A Loop Aspartate and Its Neighbours: Designing a Minibinder for a Chalcone Isomerase Family Protein

An aspartate, exposed in a loop, is the most distinctive residue of this site: a lone negative charge beside a surface that is largely aromatic and apolar. The target is a chalcone isomerase family protein from a Gammaproteobacteria bacterium, and the binder is a minibinder of 65 residues. The structures are computed models, and the effect of each replacement was inferred from how a structure prediction model scored the interface; nothing here was measured.

Target sequence: MLKKIVFLLALFVAYSFSNSFADGSGKVIITPTATCADQALQLNGFGTRKKLFIKLYVASLYLQKKSNDGSLLLEMAQASCMRLHITSSKITSEKMIKATREDFETSTQGNTAPIETEIKTFLSWLERPIKKGDEFEFAFIPHNTTYVSKNGSPLGMIESKEFSMALFGIWLGDTPVQQNLKDKLLGK
Starting binder sequence: MSERIEEILERTDPAKLSRAEIFRFFRQLQALVRASGGGSESSRRDRRLVREKFAAYARRVERRQ

The two are predicted to dock like this:
Amino acid sequence: MLKKIVFLLALFVAYSFSNSFADGSGKVIITPTATCADQALQLNGFGTRKKLFIKLYVASLYLQKKSNDGSLLLEMAQASCMRLHITSSKITSEKMIKATREDFETSTQGNTAPIETEIKTFLSWLERPIKKGDEFEFAFIPHNTTYVSKNGSPLGMIESKEFSMALFGIWLGDTPVQQNLKDKLLGK
Amino acid sequence: MSERIEEILERTDPAKLSRAEIFRFFRQLQALVRASGGGSESSRRDRRLVREKFAAYARRVERRQ
């Protein structure tokens, strides 16, 4: 009896901590679970992308099955969800688009031609104004589809395994945008 | 004999679906397109129709907000 009560209280505290995480900072909430494109997933890791002492965004990776192996994840065999929470008021749509195209160049080792149409479509969804507090969600669902949402509203979908590998490869690939962010997303 | 993508799209207004239902609906459509075979002009047309319907849904949701 007492162990069950203590166990339930511990679960409640953990749940409350996860859902009330934002006290003091008020800006970013990282939950232990998420629903991405109707798939219930669990947090694998999260971290901050920084440039010149500025926090650009917090990235969080949600998976069906936790993994610390970026190469395995890039086989795109399980539901995988990346969330970007914008943390800087200095990010504009134009800057985000420019950075993201550069990120695709790095992720593909300069070979963007096979997915250029998909990249252009993806970038078109970043054309609306971007502000601090915006959240983007990239939900890969097996059979080769990435659903893209902004602030909980869908923007579109891209059905291409090669595009999905390149997108997630920005953070999880052999030449990641930021190595310490990759390590944190992989739970290291 | 299998149900056509256009017929499903005509009888269903995605704007009437919940957020969870919309993703389930489009995943089912994509599965139907894959089951009908790939590489044909018909298959490319169906994938385009599904993608365009989702984009139209996204624009409609944005306007309601």

The aspartate is the target's Asp38. Near it in the site lie Tyr147, Pro154 and Met157 on strands, His143 and Gly152 in loops, and the charged residues Arg128 and Glu159. The binder met them with its second and third helices. In the starting model, binder Arg24 and Arg27 formed salt bridges with Asp38, Phe54 lay across Tyr147, Pro154, Gly156 and Met157, and Glu62 paired with Arg128. Each candidate below was made from the best design so far, called the parent.

Candidate 1 carried one replacement, Arg34 to Val. Arg34, on helix 2 of the binder, lay against the target's His143. The candidate was inferior by the score, and the parent was kept. The model gave no dependable placement for Val34, so its contacts cannot be read. Valine is shorter and uncharged, and probably could not replace arginine's reach at this polar edge.

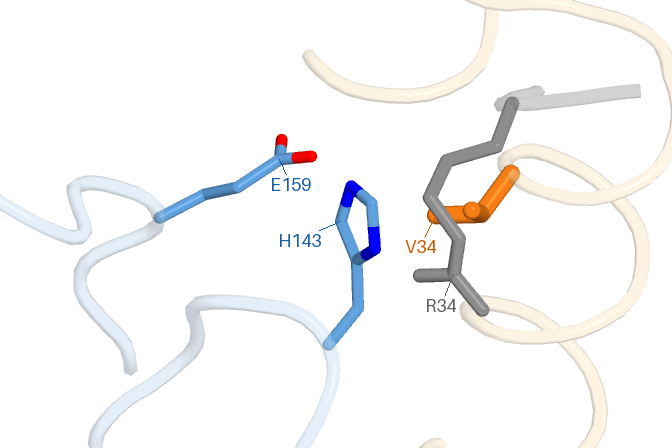
Close-up of Arg34 to Val, with the old side chain in gray, the new one in orange, and the target's His143 and Glu159 in blue. Here and below, any dashes link polar atoms that lie close in one sampled model; the text counts only contacts that most of the models share.

Candidate 2 changed Phe23 to Tyr. In the parent, Phe23 on helix 2 rested against the target's Ala37 and Tyr147. The replacement scored above the parent and was carried forward. Tyr23 kept both contacts and added one with Asp38, while binder Ala58 and Arg19 now reached Pro154. A likely reason is that tyrosine keeps the aromatic ring and adds a polar hydroxyl, which suits a border between an aromatic residue and a charged one.

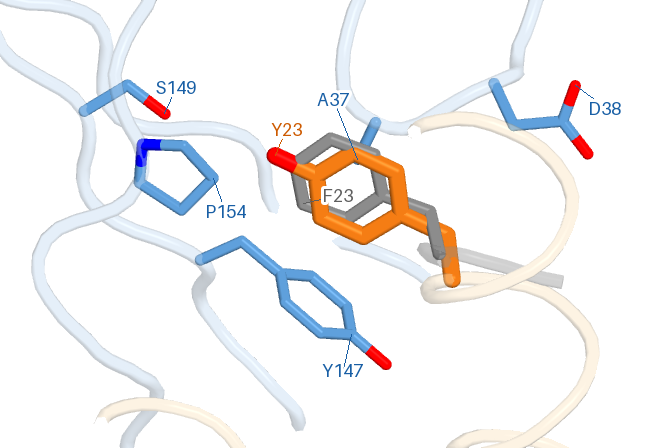
Close-up of Phe23 to Tyr, with the target's Ala37, Asp38, Tyr147, Ser149 and Pro154 drawn.

Candidate 3 combined Arg24 to Ala, Arg34 to Glu and Ala55 to Arg. Arg24 had a salt bridge with Asp38, Arg34 lay against His143, and Ala55, on helix 3, only grazed Leu155. The predicted effect was negative, and the parent stayed. Ala24 lost its hold on the target. Glu34 hydrogen-bonded to His143, Arg55 met Trp125 and the backbone of Leu155, and the unchanged Arg51 paired with Glu159. The lost charge pair with Asp38 may have outweighed these gains, but the three changes cannot be separated.

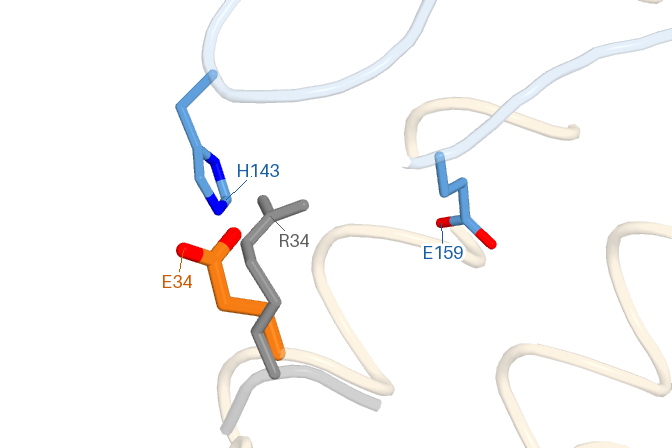
Close-up of Arg34 to Glu, with the target's His143 and Glu159 drawn.

Candidate 4 combined Arg19 to Thr, Arg27 to Tyr and Ala55 to Leu. Arg19 hydrogen-bonded to the backbone of Gly152 and touched Pro154; Arg27 hydrogen-bonded to the backbone of Ala37 and formed a salt bridge with Asp38; Ala55 brushed Leu155. The set was predicted to destabilize the complex strongly, and was dropped. None of the new side chains was placed reliably. Two positive charges were gone, one of them a partner of Asp38, which may explain much of the fall, though no single replacement can be blamed.

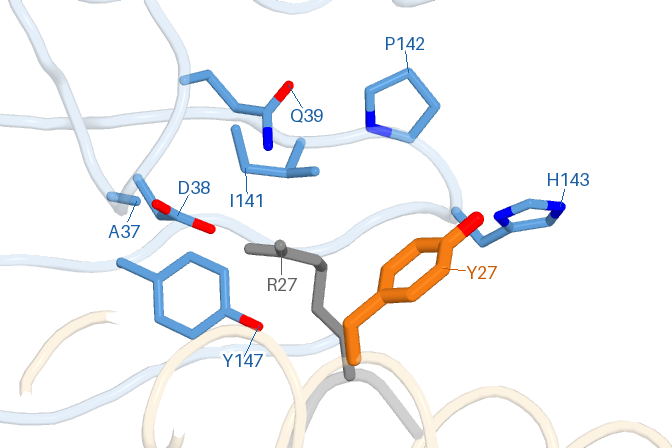
Close-up of Arg27 to Tyr, the variant laid onto the earlier design's pose, with the target's Ala37, Asp38, Gln39, Ile141, Pro142, His143 and Tyr147 drawn.

Candidate 5 changed Gln28 to Ser. Gln28 sat on helix 2 without a lasting contact to the target. The replacement was superior by the score and became part of the parent. Ser28 made no lasting contact either, so the interface does not explain the gain.

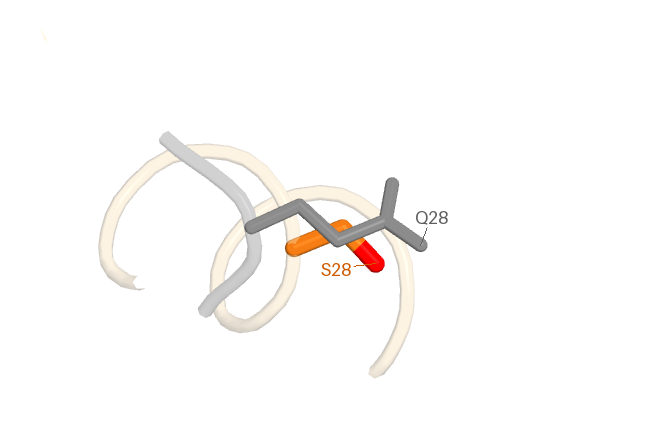
Close-up of Gln28 to Ser, with no target residue close enough to be drawn.

Candidate 6 combined Ala20 to Pro, Phe54 to Met and Glu62 to Lys. Ala20 lay against Asp38, Phe54 covered Tyr147, Pro154, Gly156 and Met157, and Glu62 held a salt bridge with Arg128. The candidate scored far below the parent, which was retained. The model could not settle the new side chains. Lysine would set like charges together at Arg128, and proline fits poorly within a helix; either could have contributed, as could the loss of the aromatic ring, and the trial does not tell them apart.

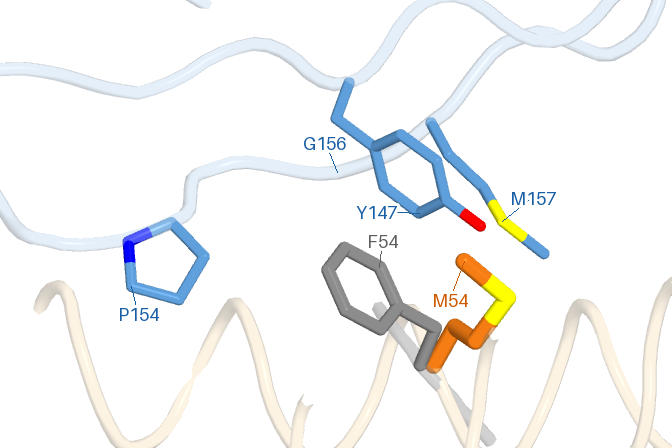
Close-up of Phe54 to Met, the variant laid onto the earlier design's pose, with the target's Tyr147, Pro154, Gly156 and Met157 drawn.

Candidate 7 combined Ala55 to Glu, Ala58 to Gly and Val61 to Tyr, all on helix 3. Ala55 had no lasting contact, Ala58 lay against Pro154 and Leu155, and Val61 skimmed Ser153 and Pro154. This set was predicted to stabilize the complex by a large margin, and it became the new parent. Tyr61 settled against Ser153, Glu55 grazed Trp125, Leu155 and Gly156, and Gly58 kept only a light touch on Pro154. Tyr23 now met Pro154, and Glu62 met Ser153. The larger Tyr61 probably offered more contact surface than valine, but the credit belongs to the set.

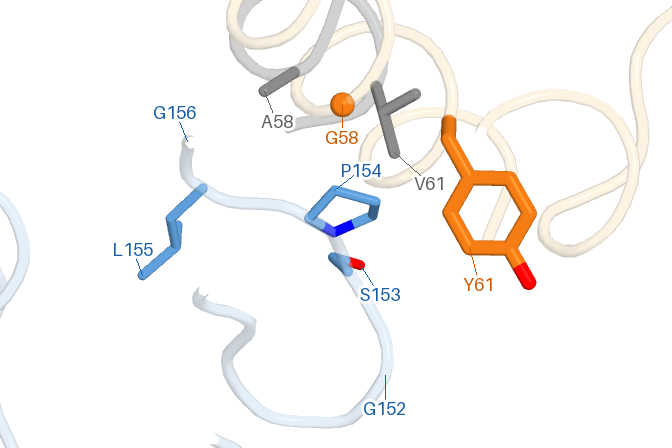
Close-up of Val61 to Tyr and Ala58 to Gly, with the target's Gly152, Ser153, Pro154, Leu155 and Gly156 drawn.

Candidate 8 changed Val50 to Ile. Val50, near the start of helix 3, just reached Met157. The score was practically unchanged, and the parent stayed. Ile50 made a fuller contact with Met157, as expected of a slightly larger apolar side chain, yet this brought no clear predicted gain.

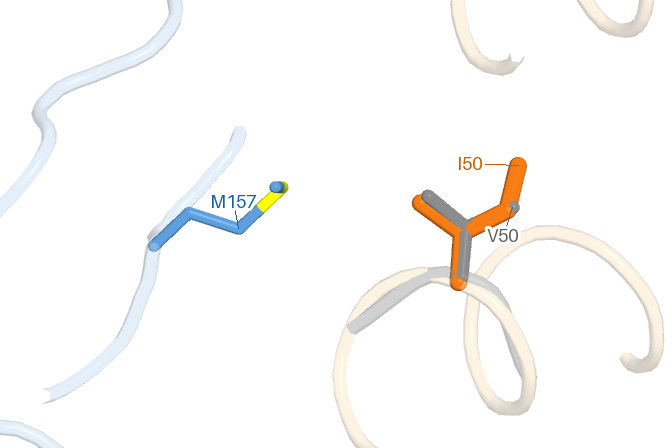
Close-up of Val50 to Ile, with the target's Met157 drawn.

Candidate 9 changed Arg51 to Ala. Arg51, on helix 3, lay along Met157. By the score the candidate was greatly inferior, and the parent was kept. Ala51 had no dependable placement. Alanine removes both the charge and the length of arginine, and so probably the contact with Met157, though that one contact seems small beside so large a fall.

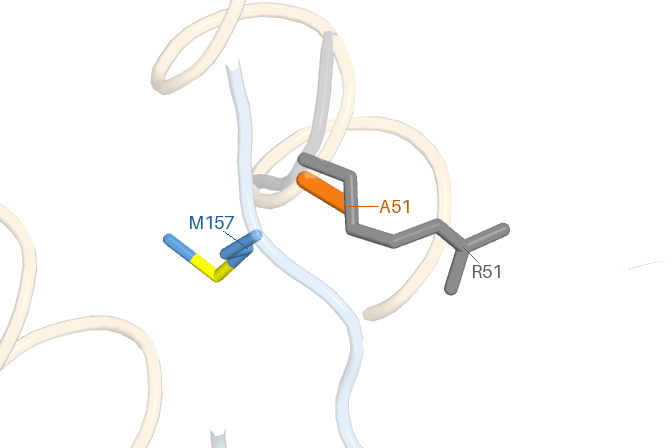
Close-up of Arg51 to Ala, the variant laid onto the earlier design's pose, with the target's Met157 drawn.

Candidate 10 changed Ser40 to Pro, in the loop between helices 2 and 3, where Ser40 had no lasting contact. The predicted effect was close to neutral, and the parent stayed. Pro40 did not touch the target either. Elsewhere Gln30 gained a hydrogen bond to Glu159 and Glu55 a contact with Trp125, while Tyr23 lost Pro154.

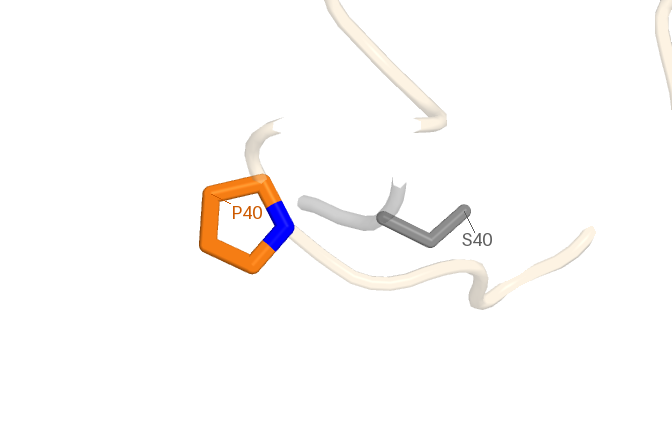
Close-up of Ser40 to Pro, with no target residue close enough to be drawn.

Candidate 11 changed Gly38 to Glu in the same binder loop, at a position that also lacked a lasting contact. It scored level with the parent, which was retained. Glu38 remained clear of the target, in keeping with the neutral result.

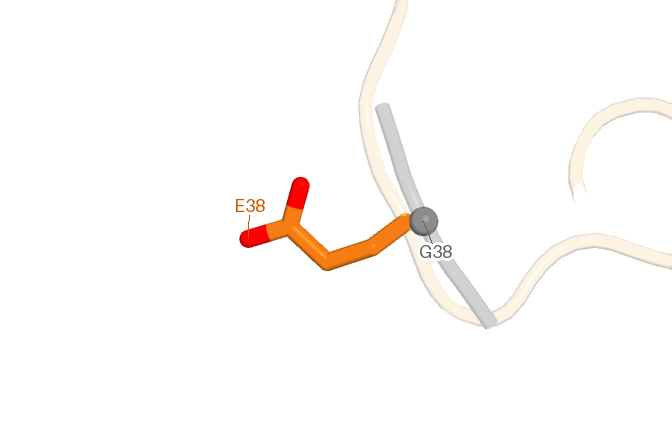
Close-up of Gly38 to Glu, with no target residue close enough to be drawn.

Candidate 12 combined Gln30 to Leu, Ser40 to Pro and Lys53 to Ser. Gln30 hydrogen-bonded to Thr145 and Tyr147 and touched Met157; the other two had no lasting contact. The score barely moved, and the parent stayed. Leu30 lay against Met157 and Glu159, while Arg34 exchanged its contact with His143 for hydrogen bonds to Asn144 and Thr145. Apolar contact may have made up for the polar bonds lost at position 30.

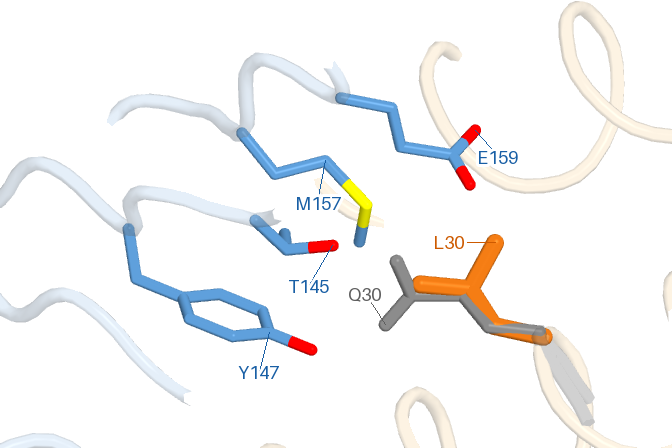
Close-up of Gln30 to Leu, with the target's Thr145, Tyr147, Met157 and Glu159 drawn.

Candidate 13 changed Arg59 to Gln. Arg59, on helix 3, only skimmed Pro154. The predicted effect was negligible, and the parent was kept. Gln59 made the same light touch, which suggests that the charge mattered little here.

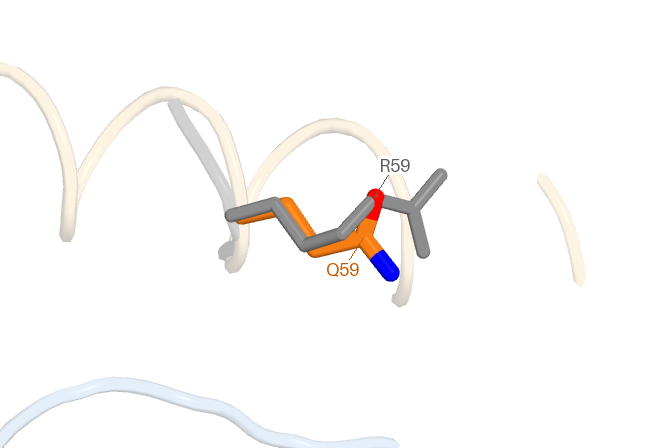
Close-up of Arg59 to Gln, with no target residue close enough to be drawn.

Candidate 14 changed Ala20 to Ser. Ala20, on helix 2, lightly touched Asp38. The candidate was neither superior nor inferior by the score, and the parent stayed. Ser20 formed a hydrogen bond to Asp38, a sensible polar pairing that earned no clear predicted benefit.

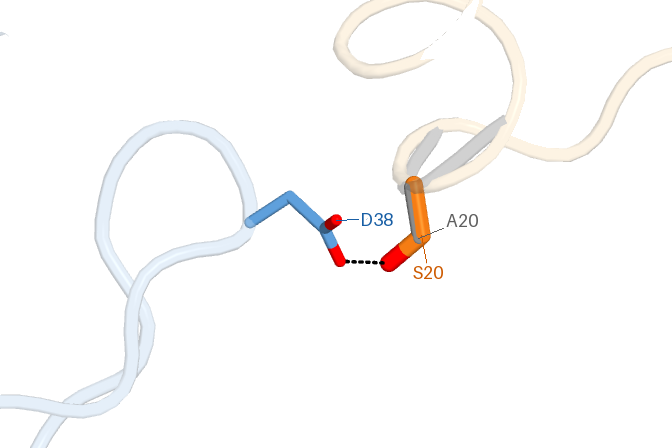
Close-up of Ala20 to Ser, with the target's Asp38 drawn.

Candidate 15 combined Ala20 to Ser, Gln30 to Leu and Asp46 to Ser. Ala20 grazed Asp38, Gln30 bonded to Thr145 and Tyr147 and touched Met157, and Asp46 had no lasting contact. Again the score was about equal, and the parent was retained. Ser20 bonded to Asp38 and Leu30 lay against Met157 and Glu159, but Phe26 lost Met157 and Arg34 lost His143. Gains and losses may have cancelled.

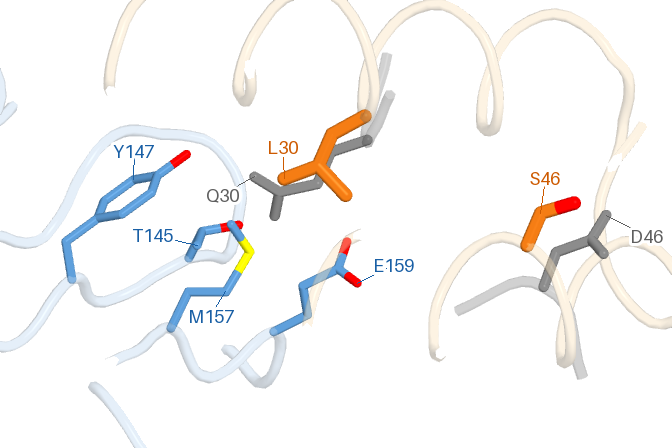
Close-up of Gln30 to Leu and Asp46 to Ser, with the target's Thr145, Tyr147, Met157 and Glu159 drawn.

Candidate 16 changed Phe26 to Tyr. Phe26, on helix 2, lay against Met157. The replacement scored below the parent, which was kept. Tyr26 still touched Met157, but Arg24 lost its packing against Asp38 and Tyr23 its contact with Pro154. The added hydroxyl probably suits an apolar methionine less well than a plain ring.

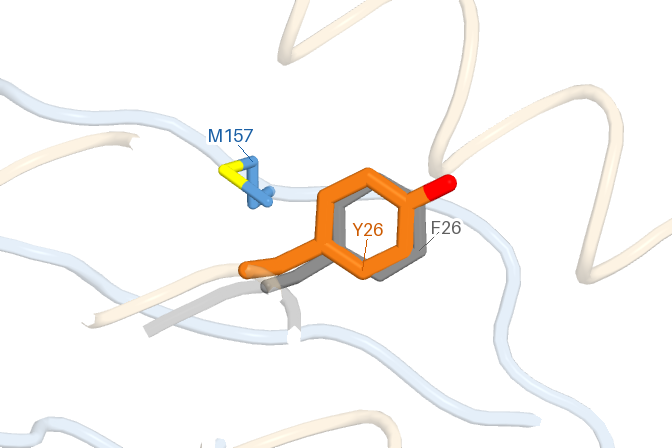
Close-up of Phe26 to Tyr, with the target's Met157 drawn.

Candidate 17 changed Glu55 to Asp. Glu55, on helix 3, grazed Trp125, Leu155 and Gly156. The replacement was predicted to destabilize the complex strongly, and the parent stayed. Asp55 hydrogen-bonded to the backbone of Met157, but Tyr23 lost Pro154 and Phe26 lost Met157. The charge was the same, so the shorter side chain is the likely cause.

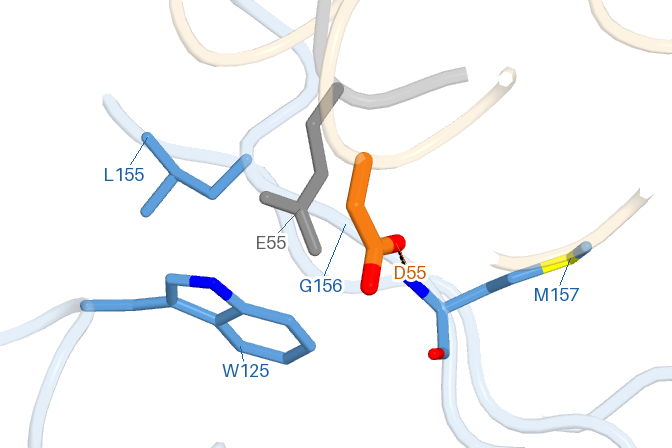
Close-up of Glu55 to Asp, with the target's Trp125, Leu155, Gly156 and Met157 drawn.

The best design was therefore the parent formed at candidate 7, which scored far above the start. It carries Tyr23, Ser28, Glu55, Gly58 and Tyr61.

Final binder sequence: MSERIEEILERTDPAKLSRAEIYRFFRSLQALVRASGGGSESSRRDRRLVREKFEAYGRRYERRQ

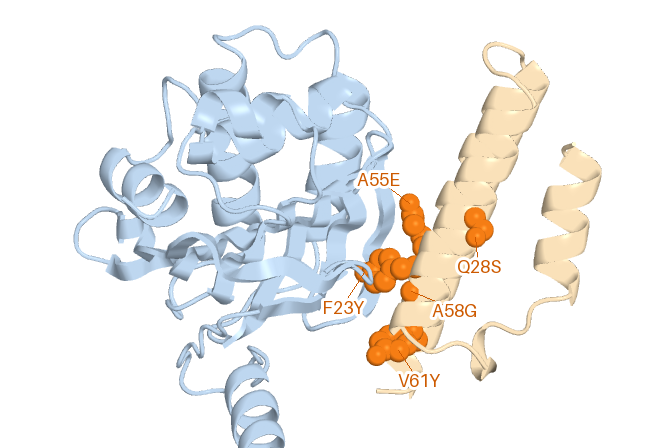
The whole final complex, with the target in pale blue, the binder in pale orange, and the side chains that differ from the start as orange spheres.

What this target wants from a binder, as far as the predictions show, begins with positive charge facing Asp38. Arg24 and Arg27 supply it, although both were replaced only alongside other residues. Long, basic side chains are also favored at position 34, beside His143, and at position 51, beside Met157; single replacements by small or short apolar residues scored below the parent at both. The predictions favor tyrosine at position 23, between Tyr147 and Asp38, but phenylalanine at position 26, against Met157. Phe54 spans the apolar centre, and Glu62 answers Arg128; keeping both is prudent, though their replacements were tested only together.

On helix 3, glutamate at position 55 is favored over the shorter aspartate. The gain from Glu55, Gly58 and Tyr61 belongs to the three jointly. Ser28 is favored for reasons the contacts do not reveal. Positions 20, 30, 38, 40, 50 and 59 tolerated the modest replacements tried, so added contacts there promise little. The predictions advise against giving up the arginines that face the site, adding a hydroxyl over Met157, or shortening Glu55. Proline within helix 2 and a positive charge facing Arg128 are best avoided too, on general chemistry more than on isolated evidence.